Mutations in a minibinder against an actinomycete YCII-related domain-containing protein

The starting design is an 81-residue minibinder that lays two helices across a mostly helical face of its target, a YCII-related domain-containing protein from Actinomycetes. All structures and changes in binding described here come from computation, not experiment.

Target sequence: MRMAYFAVQYVYSSDAELVARVRPEHRVYLRSLVEAGSLKASGPYVGADRDSALLIFSADNVDQVRALVADDPMSVNDVLDSLTITEWNPLLGVFAS

Starting design: PEENLSPEDREKVEAQRELLRILAPIMAYFRARKREFKALARANGGLTPEERRQAEREDEIAAEIARIGDRLLDALEPDSQ

Here is the predicted structure of the unmutated complex.
């Protein structure tokens, strides 16, 4: 079975105090996904207009990614203003097959 | 690399990693509880005072556990903030 990659983009609430309160749990959650192999990369955008991040998932299908994102403390605590999930086909670079 | 650590330091790192593995499902439990309280509030137009107090207590416990996890991550991956 062939795994696929997914680009997930978070835009965080402008309430920085709320985001900061959730970040410790979010860090532990994301680390567990890295160890499981389902999260390949995660980091904030630098210089963006809004506090936002890119996460690169590896999963069988988009529904698995939706479930993983739904269980993210950032989702559970309603600190995401927007969330997008887009299948991503890495043709070149370290993710290319 | 881990192979360059003393035996004592390798044992400490492994213990810290094991603690994180234990904390993750505990934190997941409290996340599920939070979702349950949110569903209850939606179904009933809010939480009762007793339900609200319990939800707040569970949030406080979960926050303490998350802080422990955050400190363990800082010790293992100090540049991963």
């Amino acid at each position: 079975m062939r795994m696929a990659y997914f680009a997930v983009q978070y835009v965080y609430s402008s309430d920085a105090e709320l985001v900061a309160r959730v970040r410790p749990e979010h860090r532990v959650y994301l680390r567990s996904l890295v160890e499981a192999g389902s999260l390949k990369a995660s980091g904030p955008y630098v210089g963006a207009d809004r506090d936002s991040a890119l996460l690169i998932f590896s999963a069988d299908n988009v529904d698995q990614v939706r479930a993983l994102v739904a269980d993210d403390p950032m989702s559970v605590n309603d600190v995401l203003d927007s969330l997008t999930i887009t299948e991503w086909n890495p043709l070149l670079g370290v993710f290319a097959s | 690399p881990e192979e360059n650590l003393s035996p004592e330091d390798r044992e400490k790192v492994e213990a810290q990693r094991e603690l994180l593995r234990i904390l993750a499902p505990i934190m997941a439990y409290f996340r599920a509880r939070k979702r349950e309280f949110k569903a209850l509030a939606r179904a009933n137009g809010g939480l009762t005072p007793e339900e609200r107090r319990q939800a707040e207590r569970e949030d406080e416990i979960a926050a303490e556990i998350a802080r422990i996890g955050d400190r363990l991550l800082d010790a293992l991956e100090p540049d991963s903030q």

Residues belong to the binder unless assigned to the target. On the first helix, Leu20 and Met27 rest on the target's Val28, while Arg31, Lys34, Arg35 and Lys38 face a stretch of the target that includes Asp71, Val76, Asn77 and Asp78. On the second, Ala66 lies against the target's Pro24 and Glu25, and Asp70 and Asp74 pair with the target's Arg27. Each mutant is built from and compared with the incumbent, the best design so far.

The first mutant combines Gln16Arg and Arg67Glu. Gln16 has no stable contact, and Arg67 only grazes the target's Pro24. Predicted affinity rises, and the mutant becomes the incumbent. Both new side chains touch the target lightly, but Arg17 gains a salt bridge to the target's Glu35, and Leu20 packs on the target's Arg31 and Ser32. Met27 and the binder's Arg31 lose some contacts. Glutamate may suit the nearby target arginines, although neither mutation can be credited separately.

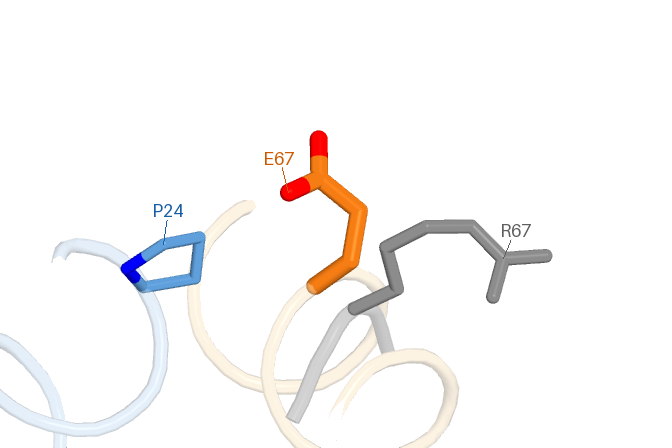
Arg67Glu beside the target's Pro24, with the old side chain in gray, the new one in orange and target residues in blue. These views use one predicted model apiece and draw its polar contacts as dashes; the text follows the consensus of the predictions, so the two can differ.

Arg31Gln, Glu67Arg, Leu73Arg and Asp74Asn come next. The binder's Arg31 hydrogen-bonds to the backbone of the target's Asp71, and Glu67 brushes the target's Pro24. Leu73 packs on the target's Val28 and Arg31, and Asp74 pairs with the target's Arg27 and Arg31. Predicted affinity falls sharply, and no reliable binding mode emerges. Replacing two acids and adding two arginines opposite a basic patch plausibly causes repulsion, and the change at position 31 may add to the loss.

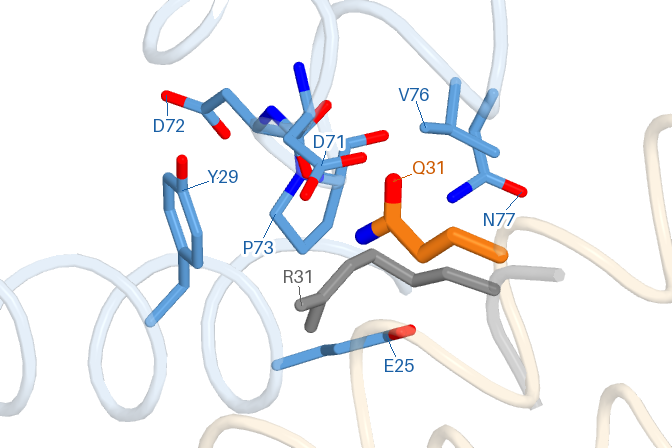
Arg31Gln overlaid on the incumbent's pose, near the target's Tyr29, Asp71, Pro73 and Val76.

Asp70Asn alone neutralizes a residue that packs on the target's Pro24 and Arg27 and forms salt bridges with the target's Arg27 and Arg31. The result is a large rise in predicted affinity, and the mutation is carried forward. Asn70 hydrogen-bonds to the target's Pro24 backbone and Arg31, and still packs on the target's Arg27. An amide can donate a hydrogen bond to a backbone carbonyl, which a charged carboxylate cannot, and it costs less to bury. These advantages probably outweigh the lost salt bridges.

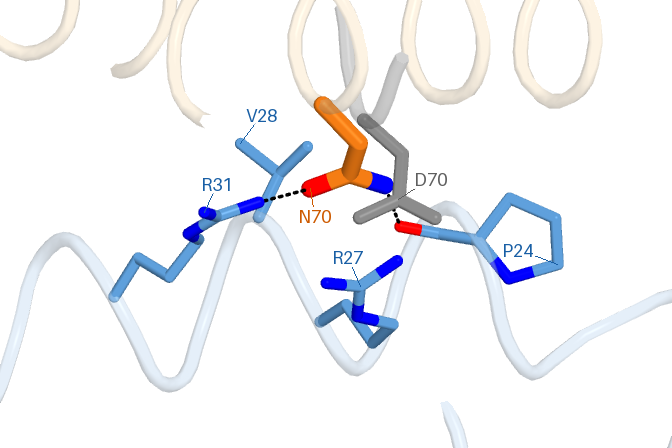
Asp70Asn among the target's Pro24, Arg27, Val28 and Arg31.

Arg35Ala is paired with Glu67Asp. Arg35 forms a salt bridge with the target's Asp71, hydrogen-bonds to the target's Ala70 backbone and packs on the target's Val76. Glu67 now rests on the target's Pro24. Predicted affinity falls. Ala35 makes no lasting contact, Asp67 hardly reaches the proline, and Asn70 no longer packs on the target's Arg27. Losing the arginine's interactions seems the larger cost, though both shortened side chains may contribute.

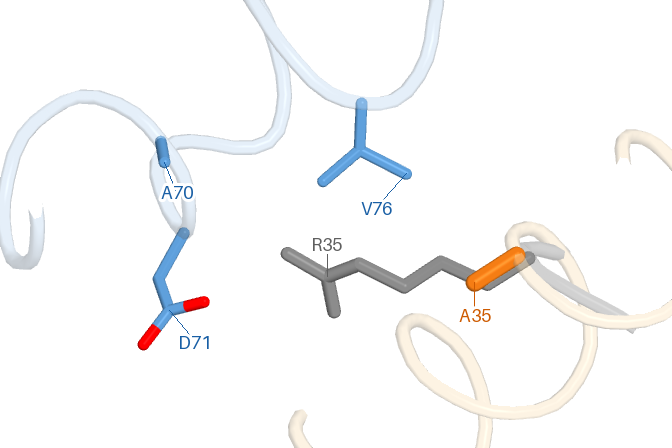
Arg35Ala opposite the target's Ala70, Asp71 and Val76.

The next mutant carries Pro1Ser, Asp59Ser, Ala63Arg and Glu77Thr. Pro1 and Asp59 have no steady partners, Ala63 skims the target's Arg21, Pro24 and Glu25, and Glu77 skims the target's Arg31. Predicted affinity rises, and all four mutations enter the incumbent. Arg63 packs on the target's Arg21 and Pro24, while the other new residues make faint contact or none. The longer side chain at 63 is a likely contributor, and removing an acid near the target's Glu25 may also help.

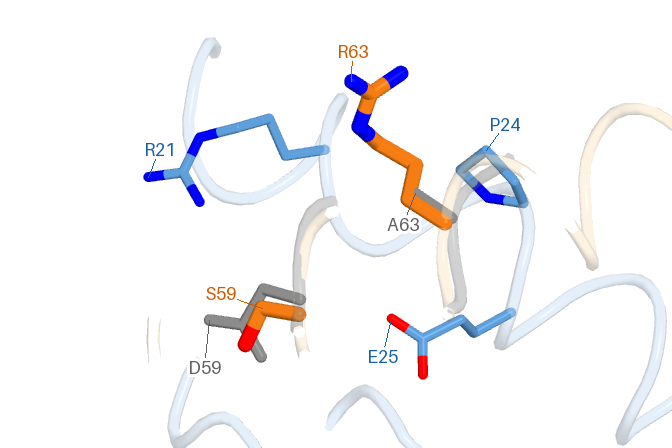
Ala63Arg and Asp59Ser with the target's Arg21, Pro24 and Glu25.

Ala24Ile and Ser59Ala alter a residue with no stable contact and one that just reaches the target's Glu25. Predicted affinity is essentially unchanged, so the incumbent stays. Ile24 packs on the target's Ser32, and Ala59 keeps the same faint contact. A hydrophobic side chain presumably gains little from a small polar partner.

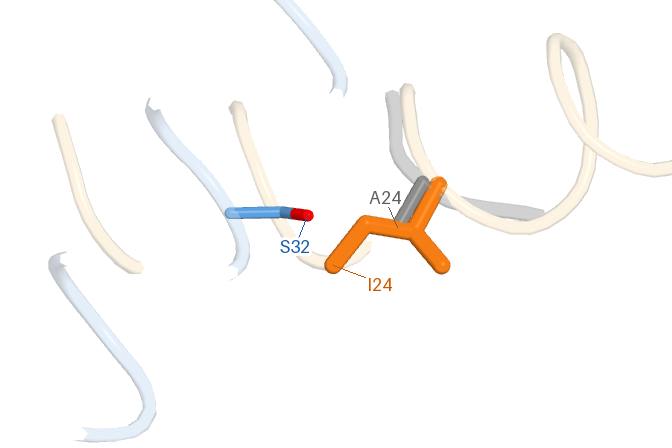
Ala24Ile next to the target's Ser32.

Arg31Lys is tested with Glu60Leu. The binder's Arg31 packs on the target's Tyr29, Asp71 and Pro73, and holds that aspartate by a salt bridge and a hydrogen bond to its backbone. Glu60 has no steady contact. Predicted affinity holds about level, and neither mutation is kept. Lys31 lacks the salt bridge but retains the hydrogen bond and packs on the target's Asp71, Pro73 and Val76, while Leu60 finds no partner. Another long, basic hydrogen-bond donor can apparently serve at 31.

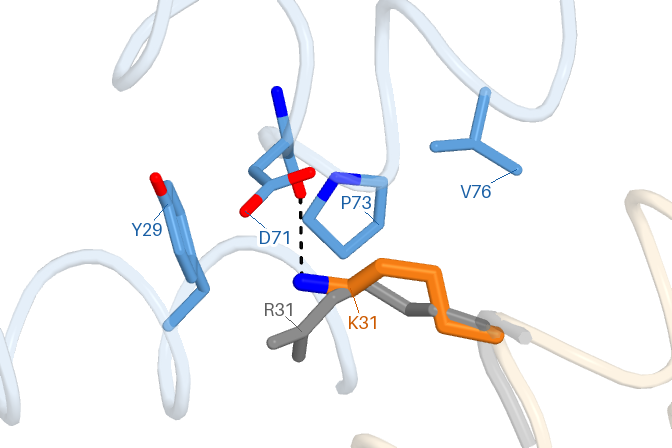
Arg31Lys among the target's Tyr29, Asp71, Pro73 and Val76.

Met27Trp enlarges a side chain that lies against the target's Glu25. Predicted affinity falls. Trp27 packs on the target's Val28 instead, and its neighbors shift: Leu20, Leu23 and Arg31 lose their packing on the target's Arg31, Val28 and Tyr29, respectively. Despite small gains at the target's Val76 and Asn77, the rigid indole seems to disturb a fit that flexible methionine allows.

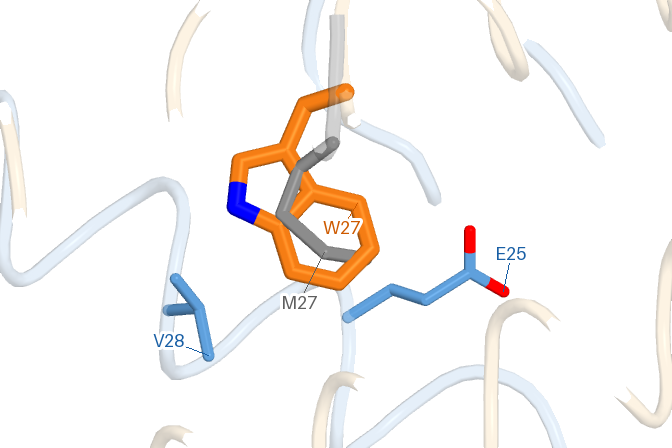
Met27Trp with the target's Glu25 and Val28.

Ala66Arg replaces the methyl group that sits against the target's Pro24 and Glu25. Predicted affinity falls steeply, and the complex cannot be modelled with confidence. Although the glutamate offers an opposite charge, the two helices probably approach too closely here to take an arginine.

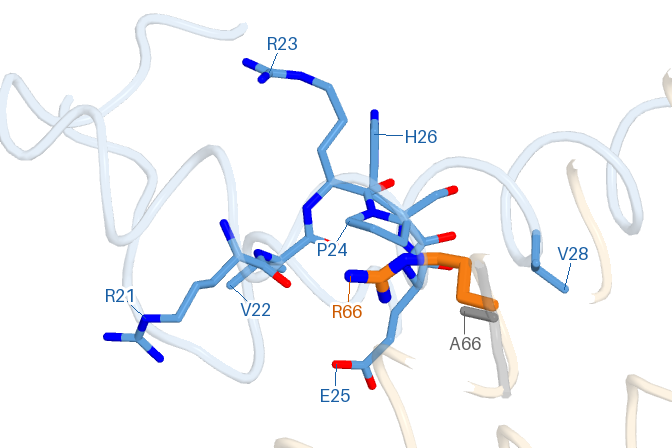
Ala66Arg overlaid on the incumbent's pose, near the target's Arg21, Pro24, Glu25 and Val28.

Another mutant combines Arg31Asn, Ala66Leu, Glu67Arg and Asp74Ser. The original residues hold the target's Asp71 (position 31), cover the target's Pro24 (66 and 67) and pair with the target's Arg27 and Arg31 (74). There is a large fall in predicted affinity, with no dependable placement of the binder. A shorter reach at 31, crowding at 66 and lost charge pairing could each be responsible.

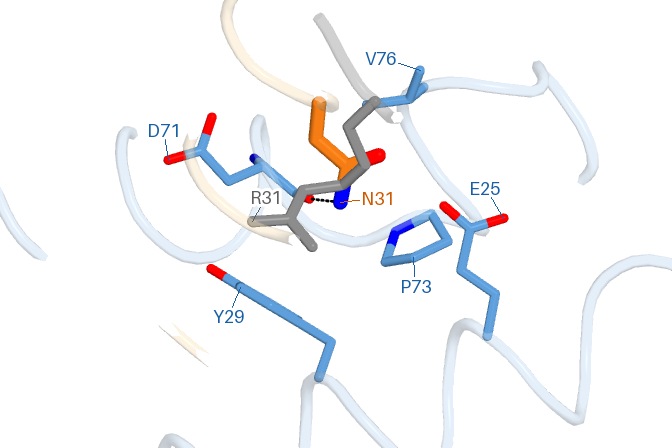
Arg31Asn with the target's Tyr29, Asp71, Pro73 and Val76.

Arg17Lys, Arg63Gln, Asn70His and Asp74Glu are made together. Arg17 pairs with the target's Glu35, Arg63 packs on the target's Arg21 and Pro24, and Asn70 and Asp74 share the target's Arg27 and Arg31. Predicted affinity falls sharply. Each replacement keeps only part of its predecessor's role. Lys17 loses the salt bridge, Gln63 loses the proline contact, His70 packs without the hydrogen bonds, and Glu74 pairs only with the target's Arg31. Arg16 also comes close to that like-charged residue. These polar contacts appear to depend on length and geometry as well as charge.

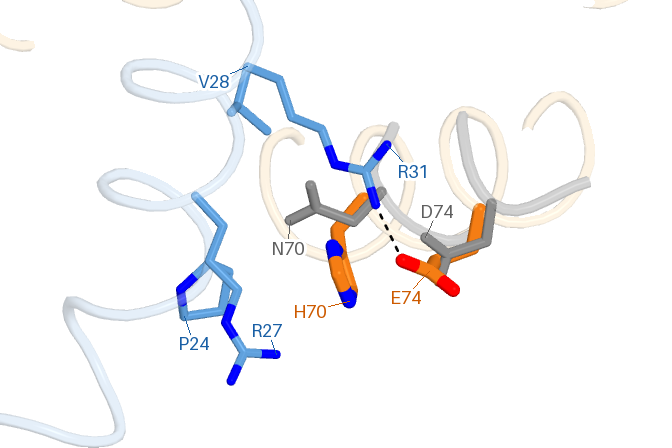
Asn70His and Asp74Glu facing the target's Pro24, Arg27, Val28 and Arg31.

Arg35Tyr and Ala66Lys change the arginine that engages the target's Ala70, Asp71 and Val76, and the alanine against the target's Pro24 and Glu25. A steep fall in predicted affinity follows, and the binder's position is left uncertain. Tyrosine cannot form the salt bridge, and lysine probably meets the same crowding as arginine at 66.

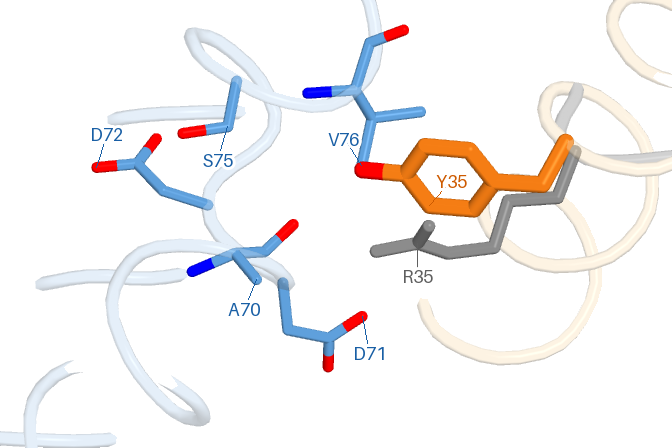
Arg35Tyr overlaid on the incumbent's pose, near the target's Ala70, Asp71 and Val76.

Arg31Phe puts an aromatic ring in place of the side chain that bonds to the target's Asp71 and packs on the target's Tyr29 and Pro73. Predicted affinity falls. Phe31 packs on the target's Asp71 and Val76 but makes neither polar bond, and Arg35 loses its contact with that valine. Since lysine is tolerated without the salt bridge, the hydrogen bond to the backbone may be the more important loss.

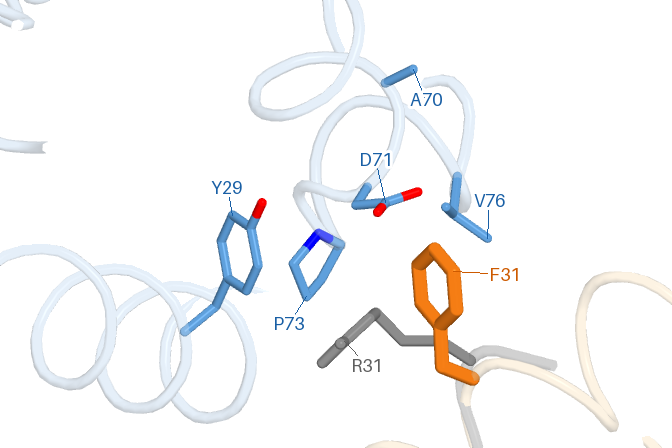
Arg31Phe among the target's Tyr29, Ala70, Asp71, Pro73 and Val76.

Leu20Tyr and Leu23Trp accompany Glu60Gln and Ala66Arg. Leu20 rests on the target's Arg31, Ser32 and Glu35, Leu23 on the target's Val28, and Ala66 on the target's Pro24 and Glu25. Glu60 has no regular partner. Predicted affinity falls far below the incumbent's, and no credible complex results. Ala66Arg has this effect alone, so the mutant says little about the aromatic residues.

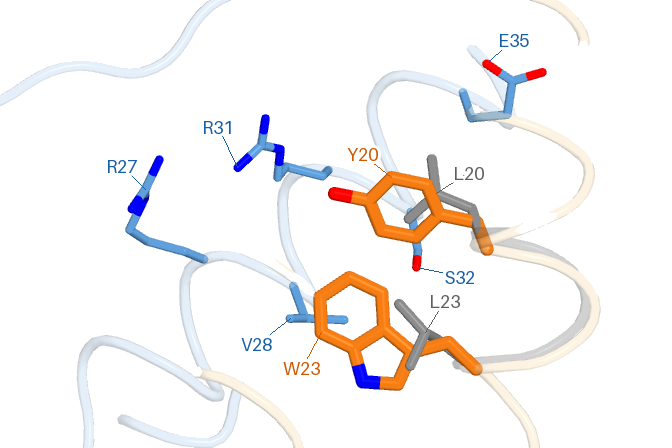
Leu20Tyr and Leu23Trp overlaid on the incumbent's pose, near the target's Val28, Arg31, Ser32 and Glu35.

Lys34Val shortens a residue that packs on the target's Val76 and hydrogen-bonds to the target's Asn77. Predicted affinity barely moves, and the lysine is retained. Val34 still packs on the target's Val76, now joined by the binder's Arg31. The hydrogen bond appears dispensable when that nonpolar contact remains.

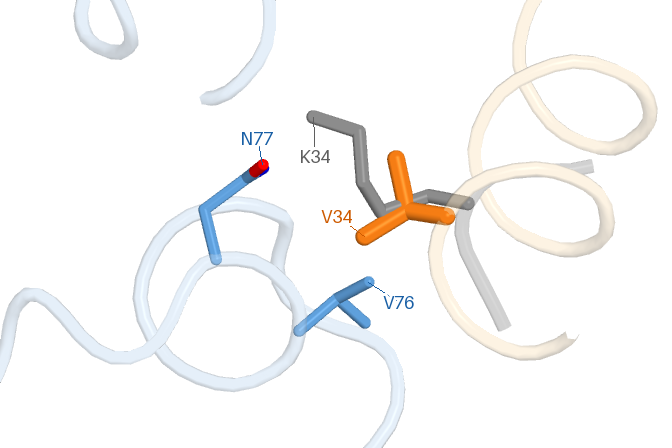
Lys34Val beside the target's Val76 and Asn77.

Leu20Asn, Ala66Phe, Asn70Asp and Leu73Asp form the next mutant. Both leucines pack on the target's Arg31, while Ala66 lies on the target's Pro24 and Asn70 bonds to that proline's backbone. Predicted affinity falls. Asn20 hydrogen-bonds to the target's Glu35, both aspartates form salt bridges with target arginines, and Phe66 packs on the target's Glu25 and Val28, so a large residue at 66 does not always prevent docking. However, positions 31 and 70 lose their hydrogen bonds to the target's backbone, and the new charge pairs apparently do not compensate.

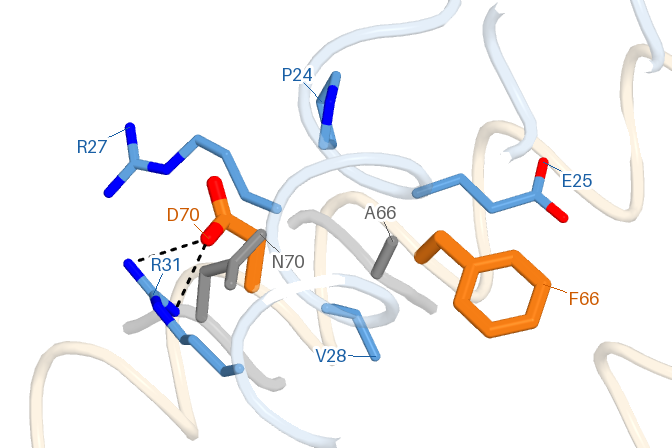
Asn70Asp and Ala66Phe with the target's Pro24, Glu25, Arg27, Val28 and Arg31.

Glu60Ala is combined with Asn70Asp. Glu60 makes no steady contact, whereas Asn70 hydrogen-bonds to the target's Pro24 backbone and Arg31. Predicted affinity falls. Ala60 remains without a partner, and Asp70 trades the hydrogen bonds for salt bridges to the target's Arg27 and Arg31. Arg63 slips off the target's Pro24 and nears the like-charged target Arg21. The aspartate is the likely cause, given the earlier gain from the opposite mutation.

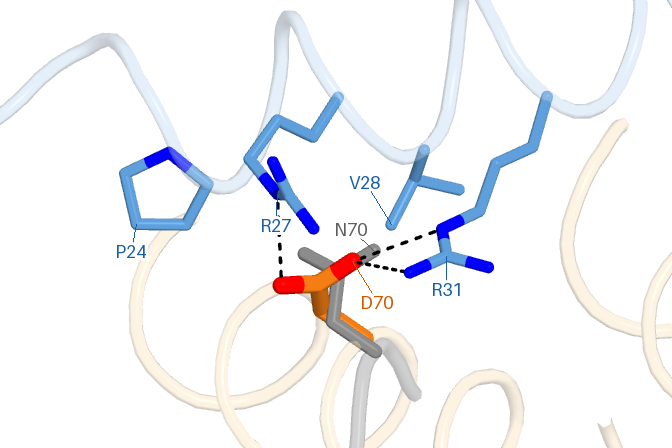
Asn70Asp among the target's Pro24, Arg27, Val28 and Arg31.

The best design overall carries Pro1Ser, Gln16Arg, Asp59Ser, Ala63Arg, Arg67Glu, Asp70Asn and Glu77Thr. Its predicted affinity is far above that of the starting design, and its interface is modelled with confidence.

Final design: SEENLSPEDREKVEARRELLRILAPIMAYFRARKREFKALARANGGLTPEERRQAERESEIAREIAEIGNRLLDALTPDSQ

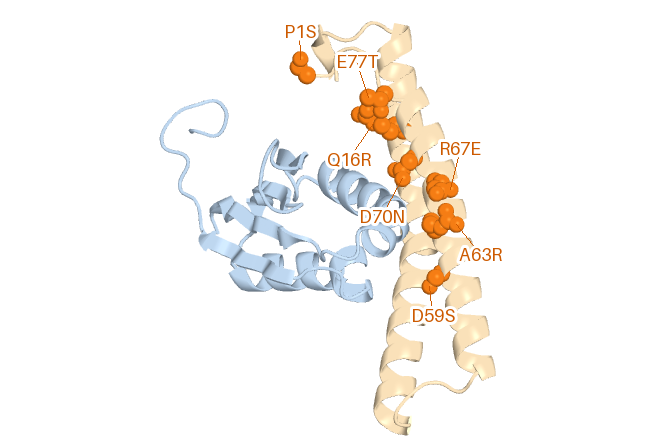
The final complex, with the target in pale blue, the binder in pale orange and side chains that differ from the start as orange spheres.

Against this target, the predictions most clearly favor asparagine at 70, a neutral amide that bonds to the target's Pro24 backbone, and alanine at 66, where space seems limited. They favor arginine or lysine at 31 to reach the target's Asp71 backbone, and methionine over tryptophan at 27. Evidence from combined mutations supports arginine at 35 for the target's Asp71, arginine at 17 for the target's Glu35, and aspartate at 74 for the target's Arg27 and Arg31. Leucines at 20, 23 and 73, with Arg63 and Glu67, supply the surrounding packing, while positions 24, 34, 59 and 60 appear tolerant. The predictions argue against long side chains at 66, aromatic rings at 27 and 31, added positive charge at 67 and 73, and trading hydrogen bonds to the target's backbone for extra salt bridges.